# Antibody Fv variants against competence protein ComFB

The target was competence protein ComFB from Paenibacillaceae.

Target sequence: MISSRDLSILNVMEPIVSHLFEDNYVKTGALKCACDKCQLDIILLTLNHLTPHYTSSQAGEAYIKAHYLEPQLQSDVLREITNAVKVIEEHPNH

Starting Fv, with each chain numbered sequentially: VH: QITLKESGPTLVKPTQTLTLTCTVSGFSVTSYAVNWIRQPPGKALEWLGVIFGSGQTQYNAAFMSRLTITKDNSKNQVVLTMNNMDPVDTATYYCARDETPLLFTPLAYWGQGTLVTVSS VL: DIQMTQSPSSLSASVGDRVTITCKASQDIEDYLAWYQQKPGKAPKLLIYDASSRATGVPDRFSGSGYGTDFTFTISSLQPEDIATYFCQQYYNLRSTFGQGTKLEIK

Computed backbone of the complex, before any changes:
Amino acid sequence: MISSRDLSILNVMEPIVSHLFEDNYVKTGALKCACDKCQLDIILLTLNHLTPHYTSSQAGEAYIKAHYLEPQLQSDVLREITNAVKVIEEHPNH
Amino acid sequence: QITLKESGPTLVKPTQTLTLTCTVSGFSVTSYAVNWIRQPPGKALEWLGVIFGSGQTQYNAAFMSRLTITKDNSKNQVVLTMNNMDPVDTATYYCARDETPLLFTPLAYWGQGTLVTVSS
Amino acid sequence: DIQMTQSPSSLSASVGDRVTITCKASQDIEDYLAWYQQKPGKAPKLLIYDASSRATGVPDRFSGSGYGTDFTFTISSLQPEDIATYFCQQYYNLRSTFGQGTKLEIK
Repeated sequence: MISSRDLSILNVMEPIVSHLFEDNYVKTGALKCACDKCQLDIILLTLNHLTPHYTSSQAGEAYIKAHYLEPQLQSDVLREITNAVKVIEEHPNH
Repeated sequence: QITLKESGPTLVKPTQTLTLTCTVSGFSVTSYAVNWIRQPPGKALEWLGVIFGSGQTQYNAAFMSRLTITKDNSKNQVVLTMNNMDPVDTATYYCARDETPLLFTPLAYWGQGTLVTVSS
Repeated sequence: DIQMTQSPSSLSASVGDRVTITCKASQDIEDYLAWYQQKPGKAPKLLIYDASSRATGVPDRFSGSGYGTDFTFTISSLQPEDIATYFCQQYYNLRSTFGQGTKLEIK
């Protein structure tokens, strides 16, 4: 059995979500709470509402990232981030 | 008090470039998105584009080849630049702010609008 | 892009009438739908957001409903000051779109 920890397996949605969240919520000061726990909870909740895209190569990562530059897909990801922000800000785990 | 005010030329000749400035007060353009919307006389509202607090932009596909939205954070100003103006681009141009700093919210605050006429 | 189709394009009604305007989206937009009132020579004013929530200070006679693709805006008892053009707007995507508008007149 191969464990994901033993392979260079990446869900490309992790860097996509982290980048969009950083740019649109953290850097803009839009969050009511920007502590590390709230930010982590937002990212985790977002990822759990998105279809994962796994790859083990830099070419695969670049392909998926390029695909997610499409405006509809950016809106879909940012909407899930926004929904997660609303949930976590209403019920923070700290 | 939240305000937005459009300023720039009211008359532009065909083929010229239009530059409009939205000067905002009561909020920071680093935190809120600012949208541009236009309305030809007697016609529907047309969403042109948005610049987010991050500086990223989204444009209406019909205009993206000749439309640029920029901002100056220190002046709290958002600038619309539209190339190759044509008489059909005659419209009232509005800037408007989203309701909250969150994305996917309605346009709660509007400027008064400025009429731009494109003619010889 | 998401297309928003309003109907009717224009409407005449008497004071006290119930007025209904519809908006149809070309794809599922959940409840990311706003209604605006625009009086001649003025900027639009937000009336309804998230399909059914009234903006602050908006009279109870204005209401909205719908989810997905089909949305309804209602004035329960038309008043003379409600003469305006009404627009729907989707903000489900970063690229927003407006409906073509409904001009409301008093008979």

All structures and effects described here were computed predictions, and none was confirmed by experiment.

## 1. VL Y92E

In the starting design, VL Tyr92 of CDR-L3 lay against target Arg79 and hydrogen-bonded to it through both backbone and side chain. Changing it to glutamate was predicted to weaken binding greatly, so the starting design remained the current lead.

Glu92 formed a salt bridge with Arg79 and a hydrogen bond with target Gln72, but it also sat near target Asp76, and VL Asn93 lost its contacts with target Ser75 and Arg79. Charge repulsion and a disturbed neighbour may have outweighed the new bonds.

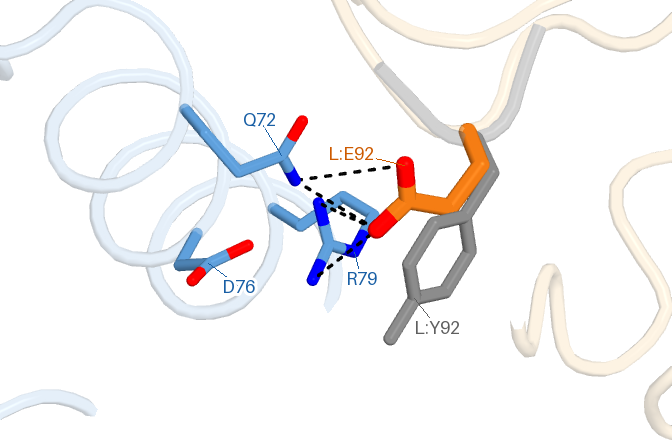
VL Y92E, with the old side chain in gray, the new one in orange, and target Gln72, Asp76 and Arg79 in blue. The close-ups each come from a single predicted structure, whose polar contacts are dashed; the discussion ignores those that don't recur across predictions.

## 2. VH G53Y

VH Gly53 of CDR-H2, which only grazed target Thr28, became tyrosine. Predicted binding fell sharply, and the change was dropped.

The ring rested on target Asn24 and Thr28, and the tyrosine hydrogen-bonded to the Asn24 backbone. Elsewhere, VH Leu103 gained a backbone hydrogen bond to target Thr82, while VH Ser31, VH Ser54 and VL Leu94 lost contacts. So large a residue probably fitted only by unsettling the wider interface.

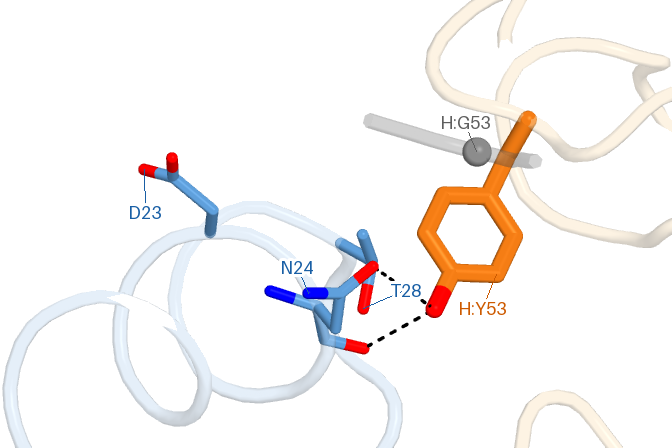
VH G53Y beside target Asp23, Asn24 and Thr28.

## 3. VH L103W

This design placed tryptophan in CDR-H3, where VH Leu103 nestled against target Tyr25 and Leu78. It was predicted to bind far more weakly than the current lead.

Trp103 kept Leu78 but left Tyr25 for target Pro71, Gln74 and Ser75, and VH Leu102 came away from target Lys86. The indole was probably too large for the space that leucine had occupied.

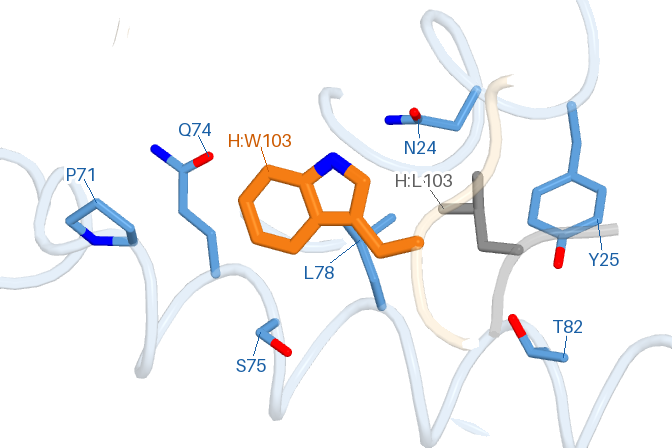
VH L103W among target Tyr25, Pro71, Gln74, Ser75 and Leu78.

## 4. VH L103R

The same leucine, in contact with target Tyr25 and Leu78, was next changed to arginine. This too was predicted to weaken binding severely.

Arg103 retained only Leu78, and the Fv shifted on the target. VL Asp50 gained a salt bridge with target Lys86, but VH lost contacts with target Asp23, Thr28 and Ala30. Together, the two changes suggested that this site suited a nonpolar side chain of moderate size.

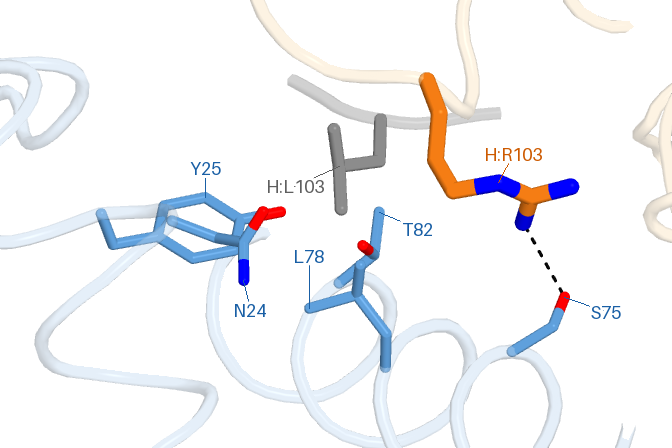
VH L103R with target Tyr25, Ser75, Leu78 and Thr82.

## 5. VH G53A

Alanine replaced VH Gly53, which had only brushed target Thr28. Predicted binding was essentially unchanged, and glycine stayed.

The methyl group settled on Thr28, while VH Ser31 and Ser54 lost the same contacts as in design 2. Those losses alone were therefore unlikely to explain the penalty for tyrosine, leaving its bulk as the likelier cause.

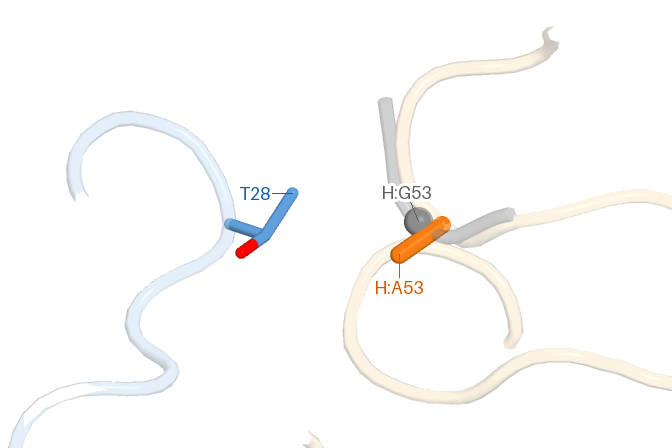
VH G53A next to target Thr28.

## 6. VH Q56M

VH Gln56 of CDR-H2, in marginal contact with target Asp23 and Asn24, became methionine. The change was predicted to strengthen binding, and this design became the current lead.

Met56 reached target Leu78, and VH Ser54 gained packing against target Asn24. A flexible nonpolar chain plausibly made use of hydrophobic surface that the glutamine had not engaged.

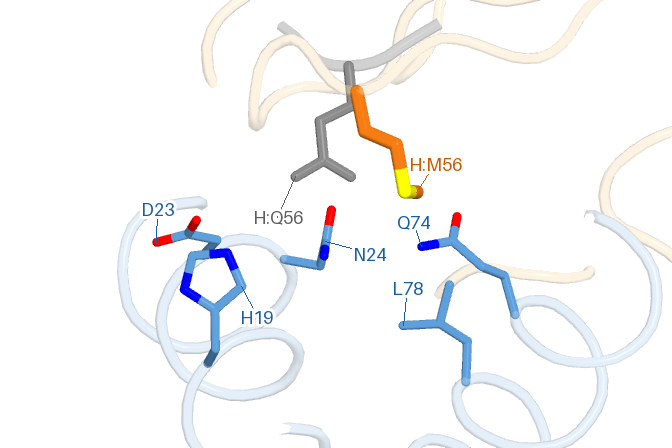
VH Q56M with target Asp23, Asn24, Gln74 and Leu78.

## 7. VH S54N

In the new lead, VH Ser54 lay against target Asp23 and Asn24 and hydrogen-bonded to the latter. Asparagine here was predicted to weaken binding and was not kept.

Asn54 still bonded to Asn24 and added a hydrogen bond to the Asp23 backbone. However, it no longer packed against Asn24, and VH Met56 lost target Leu78. The extra polar bond apparently did not repay the lost packing.

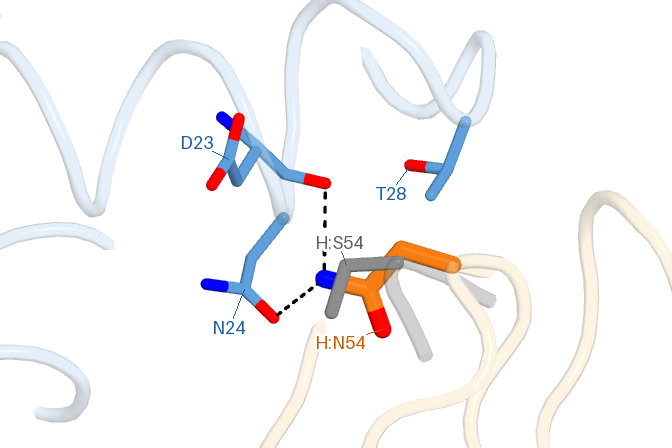
VH S54N near target Asp23, Asn24 and Thr28.

## 8. VL Y92F

Phenylalanine removed the hydroxyl of VL Tyr92, which held target Arg79 through packing and hydrogen bonds. The change had no clear effect on predicted binding, so the current lead stood.

Phe92 preserved the packing and the backbone hydrogen bond. The side-chain bond disappeared, suggesting that it had contributed little.

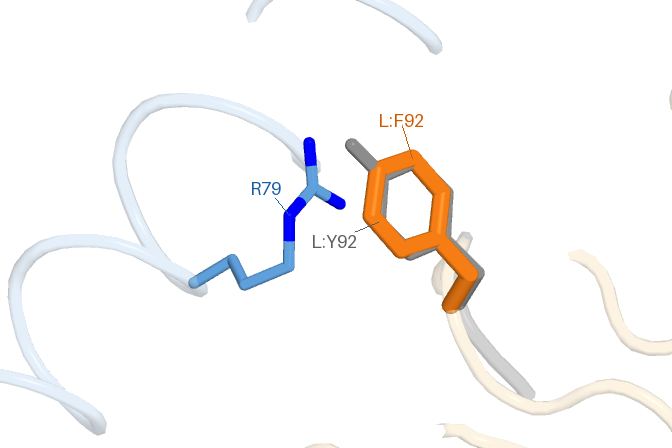
VL Y92F against target Arg79.

## 9. VL Y92E

Glutamate again replaced VL Tyr92 at its contact with target Arg79, now with VH Met56 present. Binding was predicted to weaken, and tyrosine was retained.

Glu92 kept the packing and backbone bond and formed a salt bridge with Arg79. VH Phe104 gained target Thr82, but VL Asn93 and Leu94 lost packing on target Ser75 and Leu78, respectively. No close approach to target Asp76 appeared this time, so a disturbance of CDR-L3 fitted both glutamate designs better than repulsion alone.

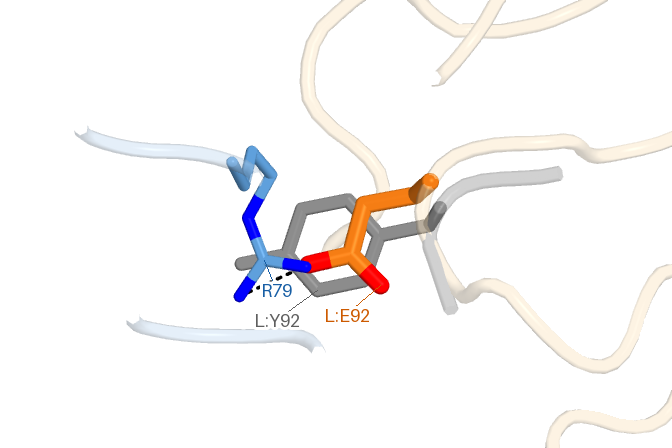
VL Y92E beside target Arg79.

## 10. VH Q58F

VH Gln58 of CDR-H2, which skimmed target Pro71 and Gln74, was changed to phenylalanine. Predicted binding strengthened, and the current lead now carried VH Q56M/Q58F.

The ring covered target Pro71, Gln74 and Leu78. VH Met56 moved from Leu78 to target Leu20, and VH Leu102 gained a backbone hydrogen bond to target Thr82. VL Tyr92 and Asn93 each gave up a contact, but burying more of the target helix probably outweighed that cost.

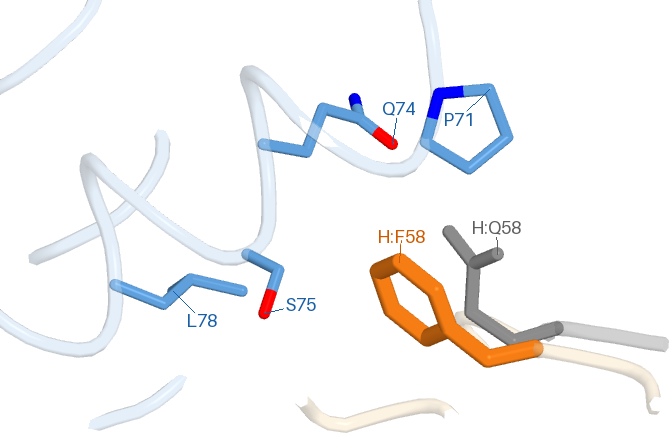
VH Q58F with target Pro71, Gln74, Ser75 and Leu78.

## 11. VH F52L

Leucine replaced VH Phe52, a CDR-H2 residue that scarcely reached target Asn24 and Leu78. This was predicted to strengthen binding, making VH F52L/Q56M/Q58F the current lead.

Leu52 touched the same residues just as lightly. VH Met56 gained target Gln74, whereas VH Phe58 and VL Leu94 lost Leu78, and VH Leu103 lost target Tyr25. These contacts did not explain the gain, though a smaller side chain may have let the loop settle differently.

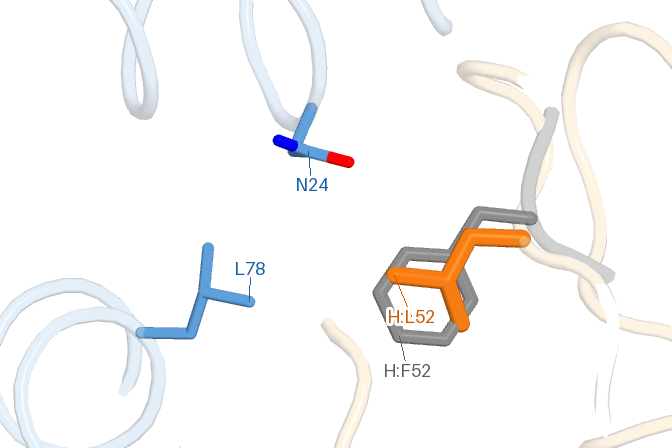
VH F52L near target Asn24 and Leu78.

## 12. VL N93D

VL Asn93 hydrogen-bonded to target Gln72 and Arg79. With aspartate in its place, predicted binding stayed about level, and the change was not carried forward.

Asp93 bonded to target Ser75 instead, while VL Arg95 picked up target Pro71 and a hydrogen bond to Gln72. One set of contacts seemed to substitute for another.

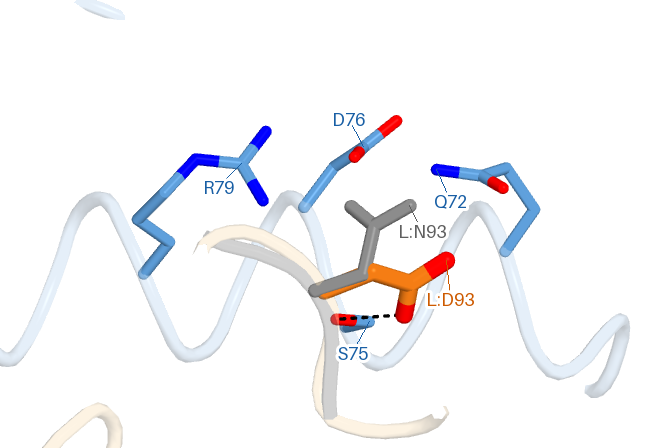
VL N93D among target Gln72, Ser75, Asp76 and Arg79.

## 13. VL R95K

VL Arg95, only glancingly in contact with target Gln72 in the current lead, became lysine. The predicted effect on binding was neutral, and arginine remained.

Lys95 made no consistent contact with the target. With the charge conserved at a peripheral position, there was probably little to lose.

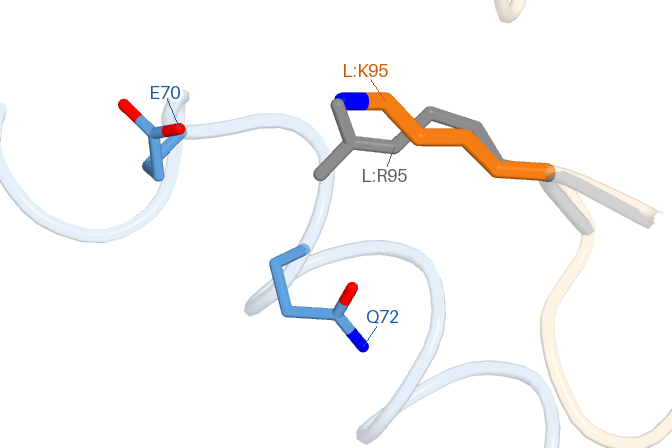
VL R95K near target Glu70 and Gln72.

## 14. VL Y92K

Lysine replaced VL Tyr92, which by now held target Arg79 only by packing and a backbone hydrogen bond. Binding was predicted to be much the same, leaving the current lead in place.

Lys92 preserved both contacts despite bringing a positive charge near Arg79. Its long aliphatic stem may have stood in for the ring. Charge pairing alone would have forecast neither this result nor those for glutamate.

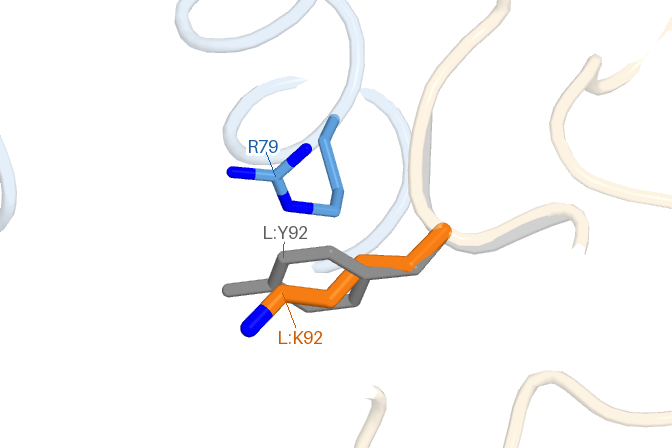
VL Y92K alongside target Arg79.

## 15. VH S31T

VH Ser31 of CDR-H1 hydrogen-bonded to the backbone of target Thr28. Threonine made no appreciable difference to predicted binding and was not adopted.

Thr31 formed the same bond. Both residues offered a hydroxyl, and the added methyl apparently neither helped nor interfered.

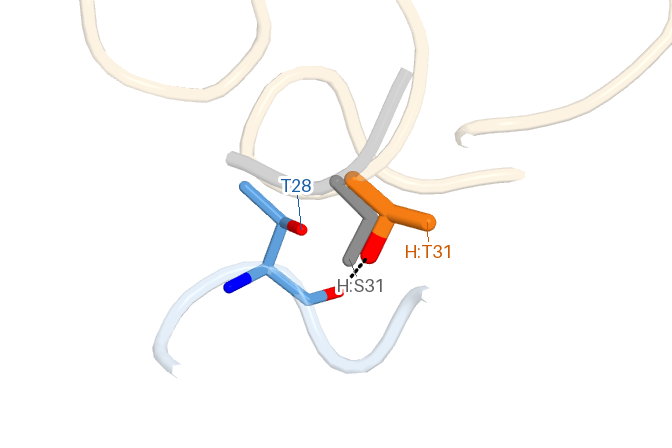
VH S31T beside target Thr28.

## 16. VL Y92W

Tryptophan enlarged the ring of VL Tyr92, which rested on target Arg79 and bonded to it through the backbone. Predicted binding held steady, as did the current lead.

Trp92 kept both interactions, although VL Tyr32 lost its packing on Arg79 and VH Ser54 its packing on target Asn24. The larger ring found no new partner, which may be why it brought no benefit.

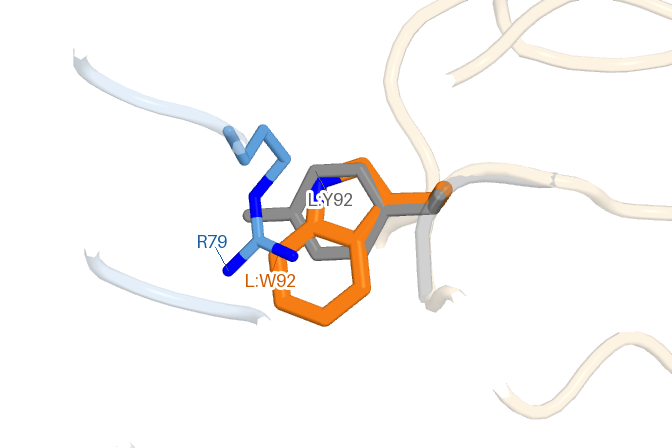
VL Y92W against target Arg79.

## 17. VH P101G

VH Pro101 of CDR-H3, which leaned on target Ala30, became glycine. The design was predicted to bind about as well as the current lead and did not replace it.

Gly101 only brushed target Asn24 and Ala30, while VL Arg95 gained target Pro71. Either the proline contact was minor or the gain elsewhere offset its loss.

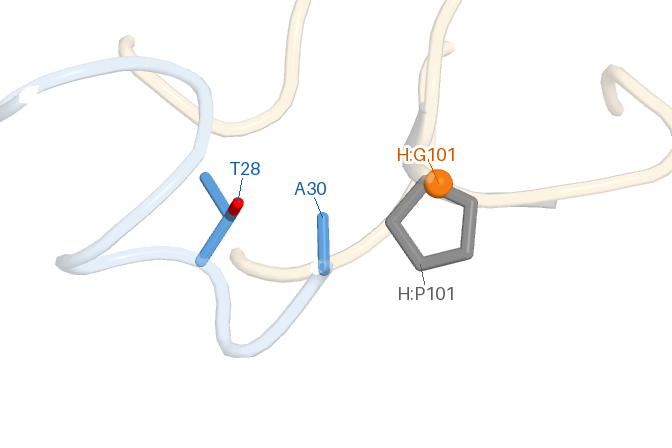
VH P101G near target Thr28 and Ala30.

## 18. VL Y92F

Phenylalanine again replaced VL Tyr92 beside target Arg79, this time in the presence of VH F52L/Q56M/Q58F. Predicted binding hardly moved, and tyrosine stayed.

Phe92 maintained the packing and the backbone bond. The tyrosine hydroxyl had already stopped bonding to Arg79, so removing it presumably cost little.

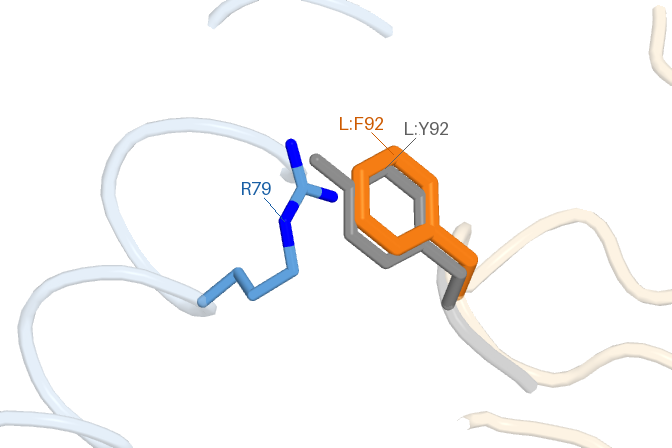
VL Y92F with target Arg79.

## The best design and what the predictions favored

The best design overall was design 11, carrying VH F52L/Q56M/Q58F with VL unchanged. It was predicted to bind far more strongly than the starting design, and its interface was modelled with confidence.

Final Fv: VH: QITLKESGPTLVKPTQTLTLTCTVSGFSVTSYAVNWIRQPPGKALEWLGVILGSGMTFYNAAFMSRLTITKDNSKNQVVLTMNNMDPVDTATYYCARDETPLLFTPLAYWGQGTLVTVSS VL: DIQMTQSPSSLSASVGDRVTITCKASQDIEDYLAWYQQKPGKAPKLLIYDASSRATGVPDRFSGSGYGTDFTFTISSLQPEDIATYFCQQYYNLRSTFGQGTKLEIK

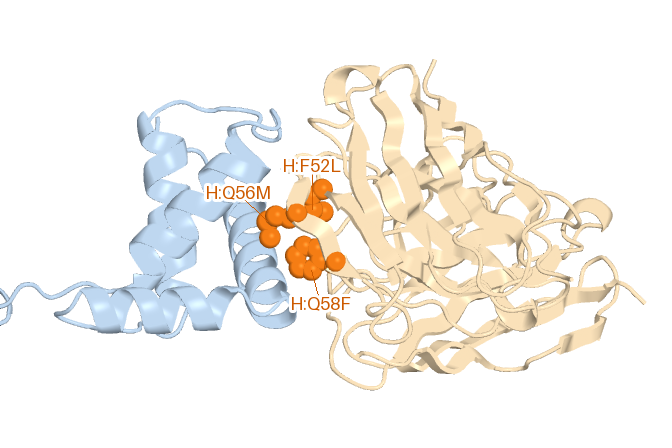
The whole final complex, with the target in pale blue, the Fv in pale orange and the side chains of VH F52L/Q56M/Q58F as orange spheres.

The predictions favored nonpolar side chains along the target's helical surface from Pro71 to Val85. In CDR-H3, VH Leu103 met target Leu78, VH Phe104 covered target Leu78, Arg79 and Thr82, and VH Leu102 touched target Ala30 and Val85 while its backbone bonded to Thr82. CDR-H2 extended this patch, with VH Met56 on target Leu20 and Gln74 and VH Phe58 on target Pro71 and Gln74. Leucine was preferred to phenylalanine at VH 52.

Around that patch, the favored design used small hydroxyl residues at VH 31 and 54 to bond to target Thr28 and Asn24. VL Tyr32 bonded to target Asn83, VL Asn93 to target Gln72 and Arg79, and the backbones of VL 92 and 94 to target Arg79 and Ser75. VL 92 accepted aromatic residues or lysine, and the changes tried at VL 93, VL 95 and VH 101 were tolerated.

The predictions disfavored tryptophan or arginine at VH 103, tyrosine in place of a small residue at VH 53, asparagine at VH 54 and glutamate at VL 92. Several of these added a hydrogen bond or salt bridge and still lost ground, so the modelled preference was for well-fitted nonpolar packing over extra polar bonds.